Student: The target is the ribosomal processing cysteine protease Prp from Lactobacillaceae.

Its sequence is: MIKVTIKLNSKTGVEQFKMIGHADSGPYGQDIVCAAASVLAINTINSVEQIVGVKPETSEDSENGGLLTAKFSSDHSRDQLLQMQAILRSFVIGMNDVANNYSQFIKVNIQE

The starting minibinder is: SENEEMKKEIEKLAIEVIEKAEKSENGKLPRALGKIILNNVRIAPDLTRRQLEMLKKASEIMLAYLDQ

Backbone model:
Amino acid sequence: MIKVTIKLNSKTGVEQFKMIGHADSGPYGQDIVCAAASVLAINTINSVEQIVGVKPETSEDSENGGLLTAKFSSDHSRDQLLQMQAILRSFVIGMNDVANNYSQFIKVNIQE
Amino acid sequence: SENEEMKKEIEKLAIEVIEKAEKSENGKLPRALGKIILNNVRIAPDLTRRQLEMLKKASEIMLAYLDQ
């Protein structure tokens, strides 16, 4: 199971997402959904870098089961922030849709 | 470097996912994901080791899924 925690600021938008858990070689269909979540997260990080020209800060916390953390600062131009938040909003929409259809494999929590 | 070797390994795995997925009735999702992986490995300049490990694992999962 993968848990995705999204930190949302009502004024600036998505500030962070954190993925915890493992994509295991478990039962058929279970692993592929977790693989999809991993690909979506990495594609989002790289889309921000390539489209917006901003490299998100990434980290891992293996000691607490942290798979990937990405942080999105607000100290960029107005146009960069608009582009970045549009990409991140798309990520949240897609990840929520996956979690709603595969809740036994992926859970999404929104924090403010 | 280790990352460049891992990128080449992931590229080979992603191509294999795409090729096997095109021949499979269950291949629509793995084909799409394989193409995304391939593009990210070829184009993104600053993939971290953790990101590469995640893409490699995703590719291996899809190959196992397609080999059923």
């Amino acid at each position: 199971m993968i848990k995705v925690t999204i930190k949302l600021n009502s004024k600036t938008g998505v500030e962070q997402f954190k993925m915890i858990g493992h994509a295991d070689s478990g039962p058929y269909g279970q692993d592929i959904v977790c693989a999809a979540a991993s690909v979506l997260a990495i594609n989002t990080i790289n889309s921000v870098e390539q489209i917006v020209g901003v490299k998100p800060e990434t980290s891992e916390d293996s000691e607490n089961g942290g798979l990937l953390t990405a942080k999105f600062s607000s100290d960029h131009s107005r146009d960069q922030l608009l582009q970045m938040q549009a990409i991140l909003r798309s990520f949240v929409i897609g990840m929520n849709d996956v979690a709603n259809n595969y809740s036994q494999f992926i859970k999404v929590n929104i924090q403010e | 470097s280790e990352n460049e070797e891992m990128k080449k390994e992931i590229e080979k795995l992603a191509i294999e996912v795409i090729e096997k997925a095109e021949k499979s009735e269950n291949g629509k999702l793995p084909r799409a994901l394989g193409k995304i992986i391939l593009n990210n490995v070829r184009i993104a300049p600053d993939l971290t080791r953790r990101q590469l490990e995640m893409l490699k694992k995703a590719s291996e999962i899809m190959l196992a899924y397609l080999d059923q």

All structures and binding effects here are computed rather than measured, so they may be mistaken.

Does the binder variant Leu29Ala/Met54Arg retain, exceed or fall short of the starting design's binding?

Tutor: It is predicted to fall short. Met54, in the binder's third helix, rests against target Ser38, Ile42, Leu67 and Leu68, while Leu29, in the second helix, only grazes target Ile32. The variant cannot be placed reliably on the target. A charge in that mostly hydrophobic patch is a plausible cause, though the two mutations are not separated. The starting design stays.

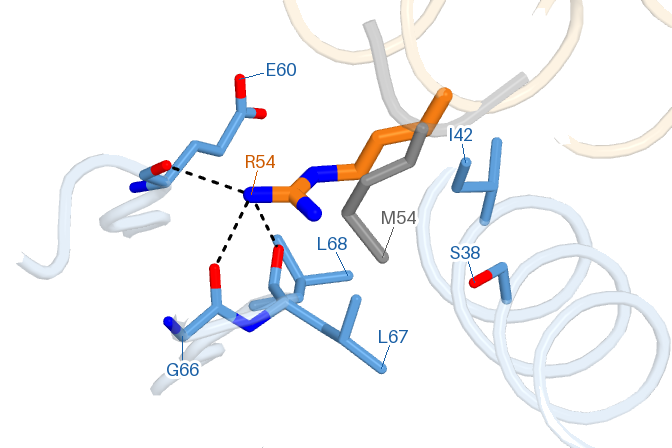
Met54Arg, with the old side chain gray, the new one orange, and target Ser38, Ile42, Glu60, Leu67 and Leu68 blue. The close-ups each come from a single predicted structure, whose polar contacts are dashed; a bond that most other predictions lack is treated as absent in the text.

Student: Would Gln51Val strengthen how the binder grips the target?

Tutor: No, the predicted grip weakens. Gln51, in the third helix, lies against target Ile42, and with valine the binding arrangement becomes uncertain. Valine may be too short to fill the space, and its branching near the backbone suits a helix less well.

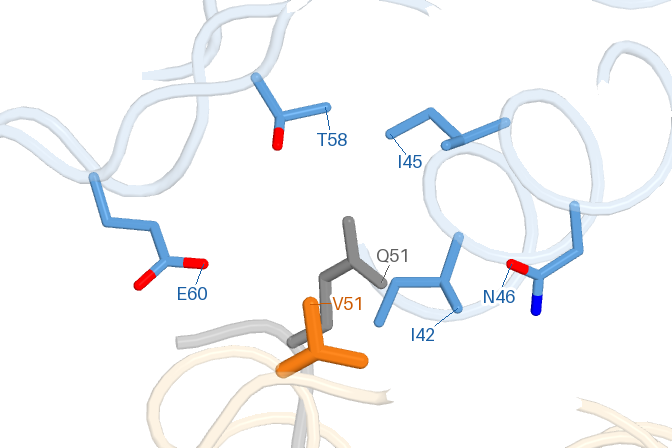
Gln51Val beside target Ile42, Ile45 and Asn46.

Student: Is the interaction likely to be reinforced by Arg50Gly/Gln51Gly?

Tutor: No, it is predicted to be undermined. Binder Arg50 leans on target Glu60 and hydrogen-bonds to the backbone of target Gly66 and Leu67, while Gln51 covers target Ile42. No dependable complex emerges for the variant. Two glycines remove both side chains and probably loosen the third helix as well.

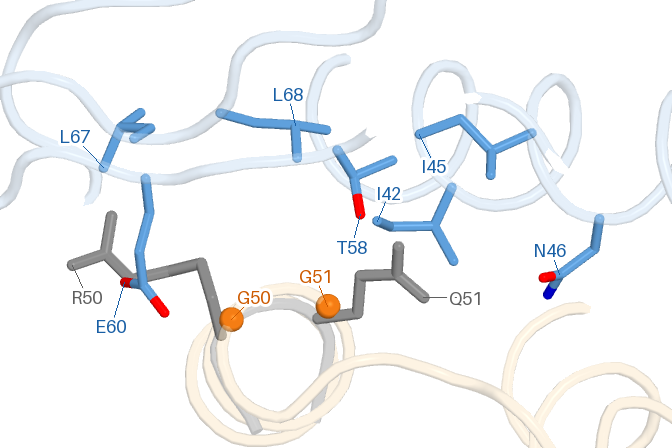
Arg50Gly/Gln51Gly near target Ile42, Glu60 and Leu67.

Student: Does Asn40Ser reduce binding to the target?

Tutor: Yes, it reduces predicted binding. From the second helix, Asn40 hydrogen-bonds to target Asn43 and Asn46, whereas serine only brushes Asn46. An amide can both donate and accept hydrogen bonds, and serine seems too short to replace it. Binder Gln68 also loses contact with target Tyr28.

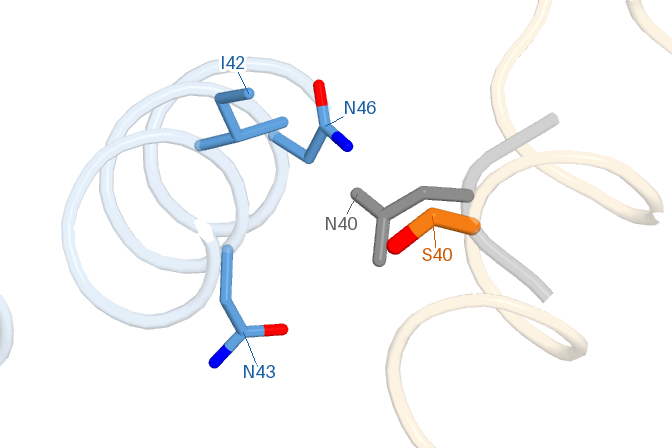
Asn40Ser with target Ile42, Asn43 and Asn46.

Student: Does Ala44Glu hurt binding?

Tutor: No, computed binding is essentially unchanged. Ala44 sits in a binder loop against target Asn46. Glutamate keeps that contact and adds a hydrogen bond to target Gln50, but brings its negative charge close to target Glu49. The contact between binder Gln68 and target Tyr28 goes too. Gains and costs may cancel, and the mutation is not kept.

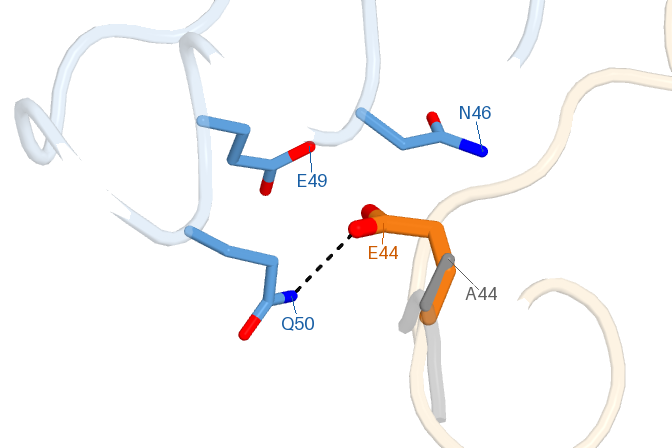
Ala44Glu near target Asn46, Glu49 and Gln50.

Student: How does Ile61Met compare with the best design so far?

Tutor: It is predicted to retain the same binding. Ile61, in the third helix, touches target Asp31 and Ala35, and methionine reaches target Ala23 as well. Elsewhere, binder Leu29 settles against target Ile32, and binder Met54 against target Met19. The extra contacts bring no clear benefit, so the starting design remains.

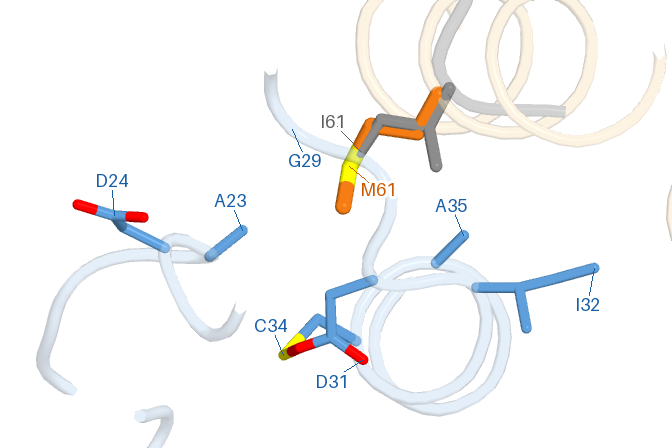
Ile61Met with target Ala23, Asp31 and Ala35.

Student: Would Ala58Asp tighten the binder's hold?

Tutor: Yes, it strengthens predicted binding. Ala58, in the third helix, touches only target Ala35. Aspartate keeps that contact, reaches target Val39 and hydrogen-bonds to target Ser38, which binder Met54 no longer touches. Giving the serine hydroxyl a polar partner probably explains the gain. Ala58Asp is carried forward.

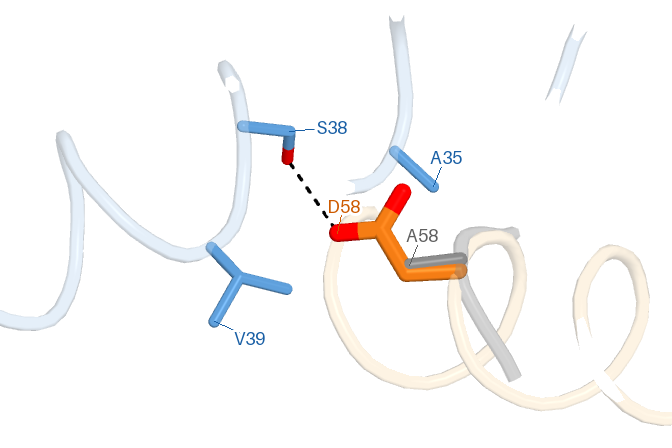
Ala58Asp beside target Ala35, Ser38 and Val39.

Student: Is Leu55Phe likely to reinforce the interaction?

Tutor: No, the prediction leaves it about as it is. Leu55, in the third helix, lies on target Ile42, and the larger phenylalanine spans target Val39 too. This hydrophobic surface appears to accept either side chain, and leucine stays in the best design so far.

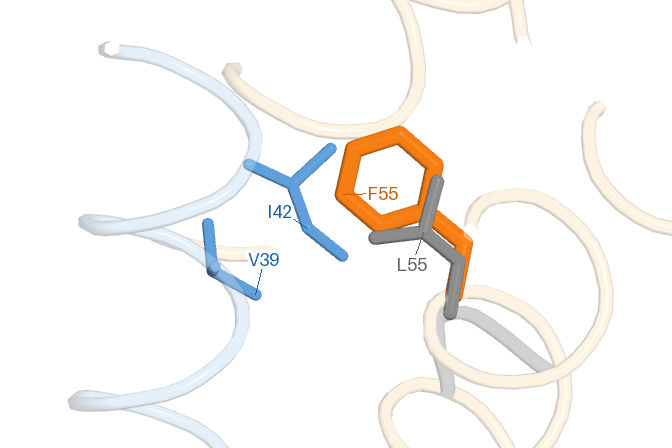
Leu55Phe with target Val39 and Ile42.

Student: Does Asp46Ser reduce binding?

Tutor: No, it increases predicted binding. In the binder loop, Asp46 forms a salt bridge with target Lys55 but sits near the like charge of target Glu49. Serine gives up the bridge and hydrogen-bonds to Glu49, and binder Pro45 now nestles against that glutamate too. Replacing repulsion with a hydrogen bond seems worth more than the lost bridge. Asp46Ser is kept alongside Ala58Asp.

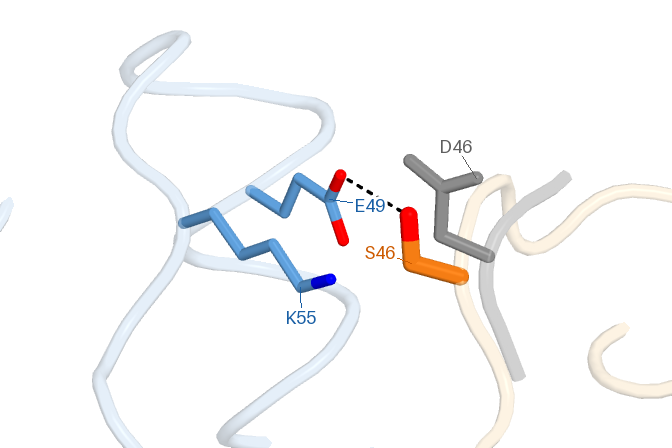
Asp46Ser near target Glu49 and Lys55.

Student: Does Ile10Val harm the binder's binding?

Tutor: No, modelled binding hardly moves. Position 10 is in the first helix, and neither side chain makes lasting contact with the target, which probably explains why losing a methyl group matters little. The mutation is set aside.

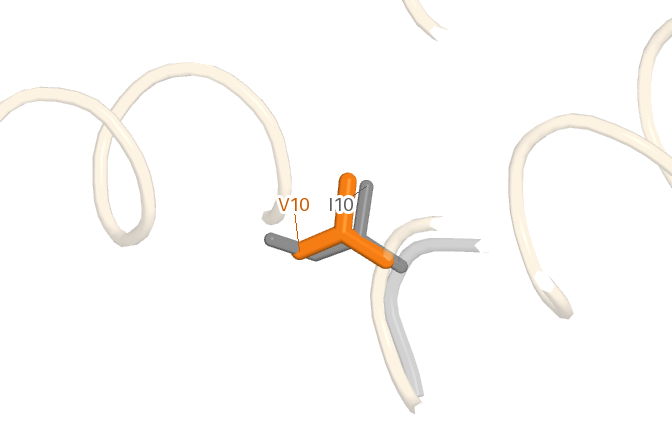
Ile10Val, with no target residue close enough to be drawn.

Student: Does Ile43Asn/Leu47Glu retain, exceed or fall short of the binding of the best design so far?

Tutor: It is expected to retain it. Binder position 43, in the second helix, only skims target Gln50 with either side chain. In the loop, Leu47 lightly touches target Ile42 and Asn46, while glutamate hydrogen-bonds to Asn46. Binder Asn40 also gains packing against that asparagine. These positions seem to tolerate polar residues, at least as a pair, but neither mutation is adopted.

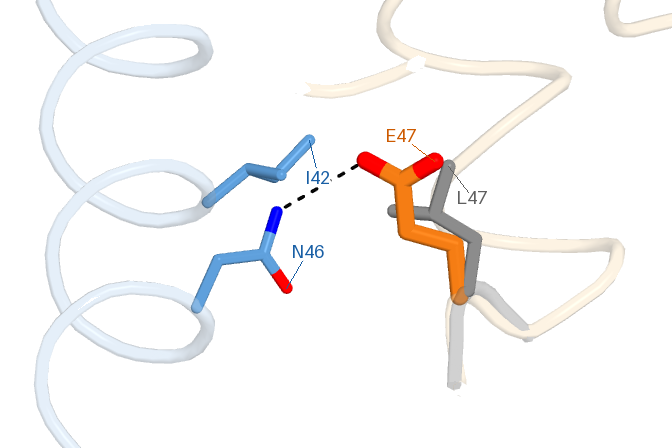
Leu47Glu beside target Ile42 and Asn46.

Student: Would Leu33Val strengthen the grip?

Tutor: No, the computed grip is weaker. Leu33, in the second helix, sits on target Ala36 and Val39. Valine touches both as well, so those contacts alone do not explain the result. Binder Pro30 does lose its contact with target Ile32, which hints that the shorter side chain changes how the helix sits. Leucine stays.

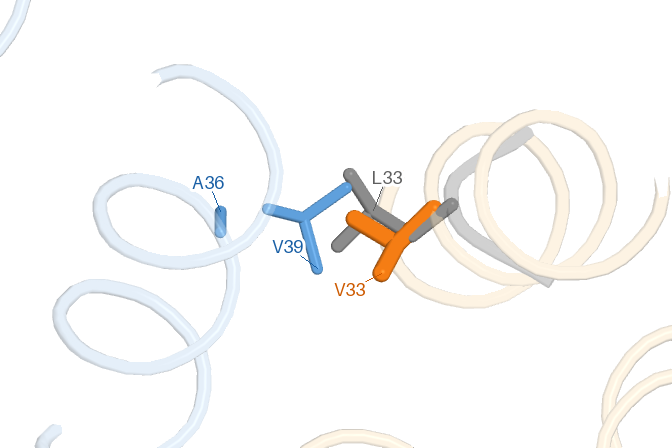
Leu33Val with target Ala36 and Val39.

Student: Is the interaction likely to be reinforced by Asn40Gln/Arg50Lys?

Tutor: No, it is expected to suffer. Gln40 touches target Asn43 and hydrogen-bonds to the backbone of target Val39, but loses the bonds to target Asn43 and Asn46. Lys50 still lies against target Glu60, without arginine's bonds to the backbone of target Gly66 and Leu67. Both mutations are chemically conservative, so exact length and shape appear to matter, though this trial cannot apportion the loss.

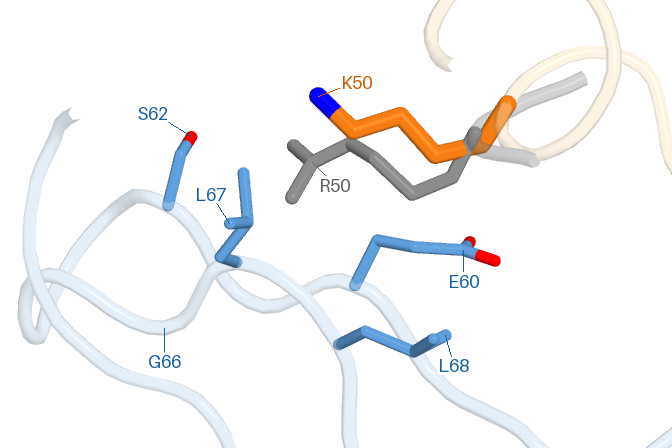
Arg50Lys near target Glu60, Gly66 and Leu67.

Student: Does Gln51Met/Leu55Phe reduce binding to the target?

Tutor: No, predicted binding increases. Met51 keeps glutamine's contact with target Ile42 and extends to target Ile45, while Phe55 again covers target Val39 as well as Ile42. Fuller coverage of this hydrophobic ridge probably helps, even though binder Glu53 now approaches the like charge of target Glu60. Leu55Phe alone makes little difference in the earlier trial, which points to methionine or the combination, but Gln51Met is not tried alone. Both are carried forward.

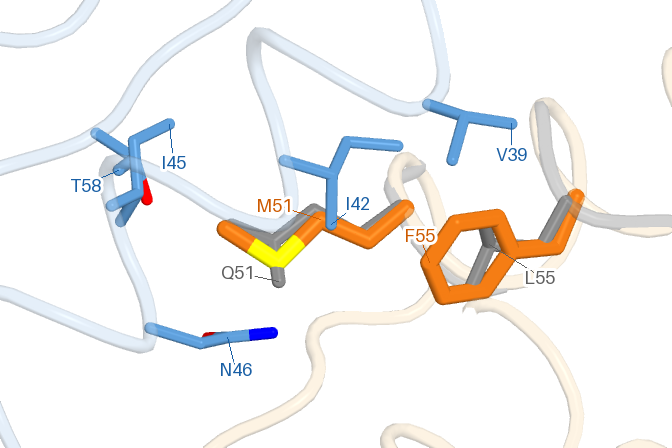
Gln51Met/Leu55Phe with target Val39, Ile42 and Ile45.

Student: Does the reversal Asp58Ala hurt binding?

Tutor: Yes, it hurts predicted binding. Alanine still touches target Ala35 but loses target Val39 and the hydrogen bond to target Ser38. Binder Met51 gains contact with target Thr58, and binder Glu53 is no longer close to target Glu60, yet these changes do not compensate. This supports the value of Asp58, which is retained.

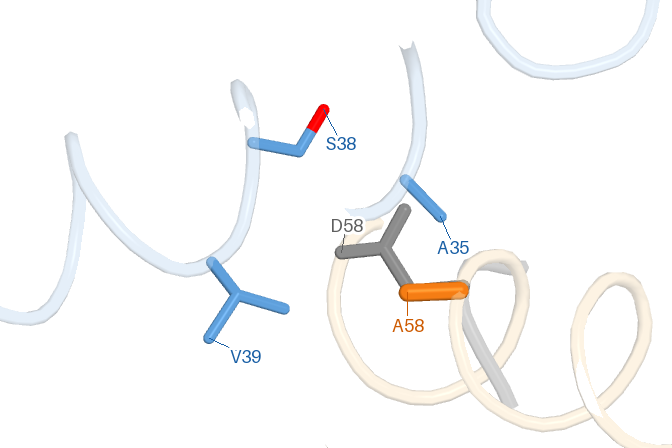
Asp58Ala beside target Ala35, Ser38 and Val39.

Student: Where does Leu47Gln/Arg50Thr stand against the best design so far?

Tutor: Its predicted binding falls far short. In that design, Arg50 forms a salt bridge with target Glu60, lies against target Leu67 and hydrogen-bonds to its backbone. Threonine touches and hydrogen-bonds to Glu60, but has no charge and misses Leu67. Gln47 rests on target Asn46, and binder Ser46 loses contact with target Lys55. Losing arginine is the likelier cause, although the mutations come together.

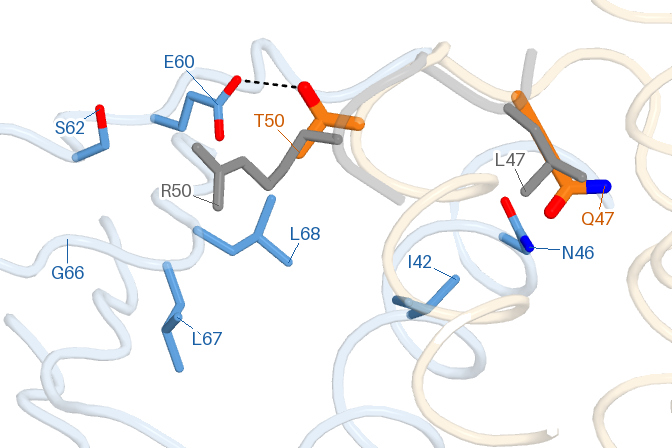
Leu47Gln/Arg50Thr near target Ile42, Asn46, Glu60 and Leu67.

Student: Would Ile36His give the binder a firmer hold?

Tutor: No, the modelled hold is far weaker. Ile36, in the second helix, fits against target Val39 and Asn43, while histidine keeps only Val39. A flat, more polar ring presumably fits this space poorly, though the lost contact hardly accounts for so large a drop.

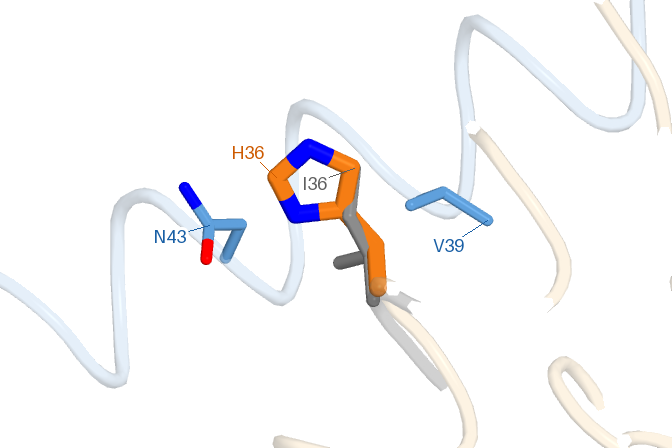
Ile36His with target Val39 and Asn43.

Student: Is Asn40Tyr likely to reinforce the interaction?

Tutor: No, it is predicted to undermine it severely. Tyrosine touches target Asn43 and Asn46, but hydrogen-bonds only to Asn43. Its neighbours lose contacts too: binder Ile36 with target Asn43, binder Ala44 with target Asn46, and binder Pro45 with target Glu49. The bulky ring may be wedging the surfaces apart, and asparagine stays.

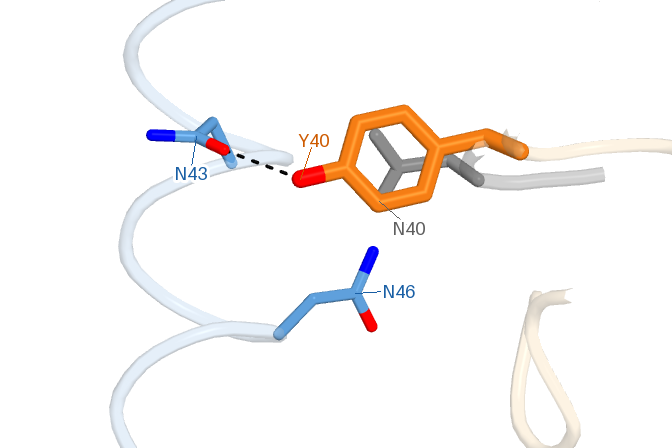
Asn40Tyr beside target Asn43 and Asn46.

Student: Which design comes out best overall?

Tutor: The one carrying Asp46Ser/Gln51Met/Leu55Phe/Ala58Asp. It is predicted to bind far better than the starting design, and its interface is modelled with confidence.

Its sequence is: SENEEMKKEIEKLAIEVIEKAEKSENGKLPRALGKIILNNVRIAPSLTRRMLEMFKKDSEIMLAYLDQ

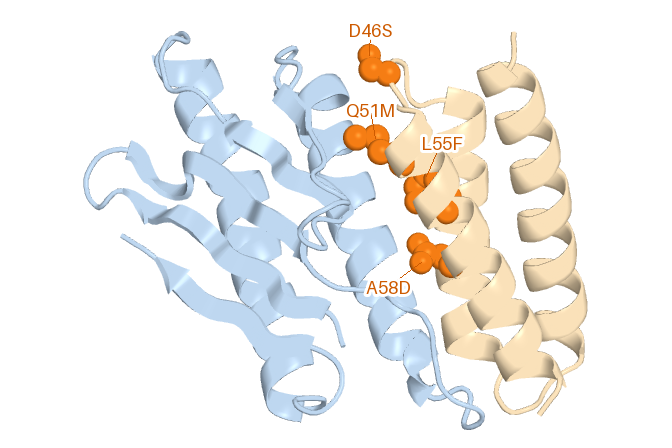
The whole final complex, with the target pale blue, the binder pale orange, and the side chains that differ from the start as orange spheres.

Student: What does this target want from a binder?

Tutor: The predictions favor hydrophobic cover along the target helix that carries Ala36, Val39, Ile42 and Ile45. The binder's second helix supplies Leu33, Ile36 and Ile37, and its third supplies Met51, Met54 and Phe55, with a long, flexible side chain apparently suiting position 51. Binder Met62 and Tyr65 extend the cover to target Ile32, though neither is varied.

Around that core, they favor closely fitted polar groups: asparagine at binder position 40 for target Asn43 and Asn46, aspartate at 58 for target Ser38, and a small, neutral serine at 46 beside target Glu49. Arginine at 50 reaches both target Glu60 and the backbone of target Leu67. Every variant lacking it fares worse, although each carries a second mutation.

The predictions argue against shortening binder Leu33 or position 51, placing histidine at 36, or making position 40 smaller or bulkier. Glycines at 50 and 51 and a positive charge at 54 also look risky. The mutations tried at binder positions 10, 43, 44, 47 and 61 change little, even where they add contacts, so the favored approach is to preserve the hydrophobic core and match its polar neighbours in reach and charge.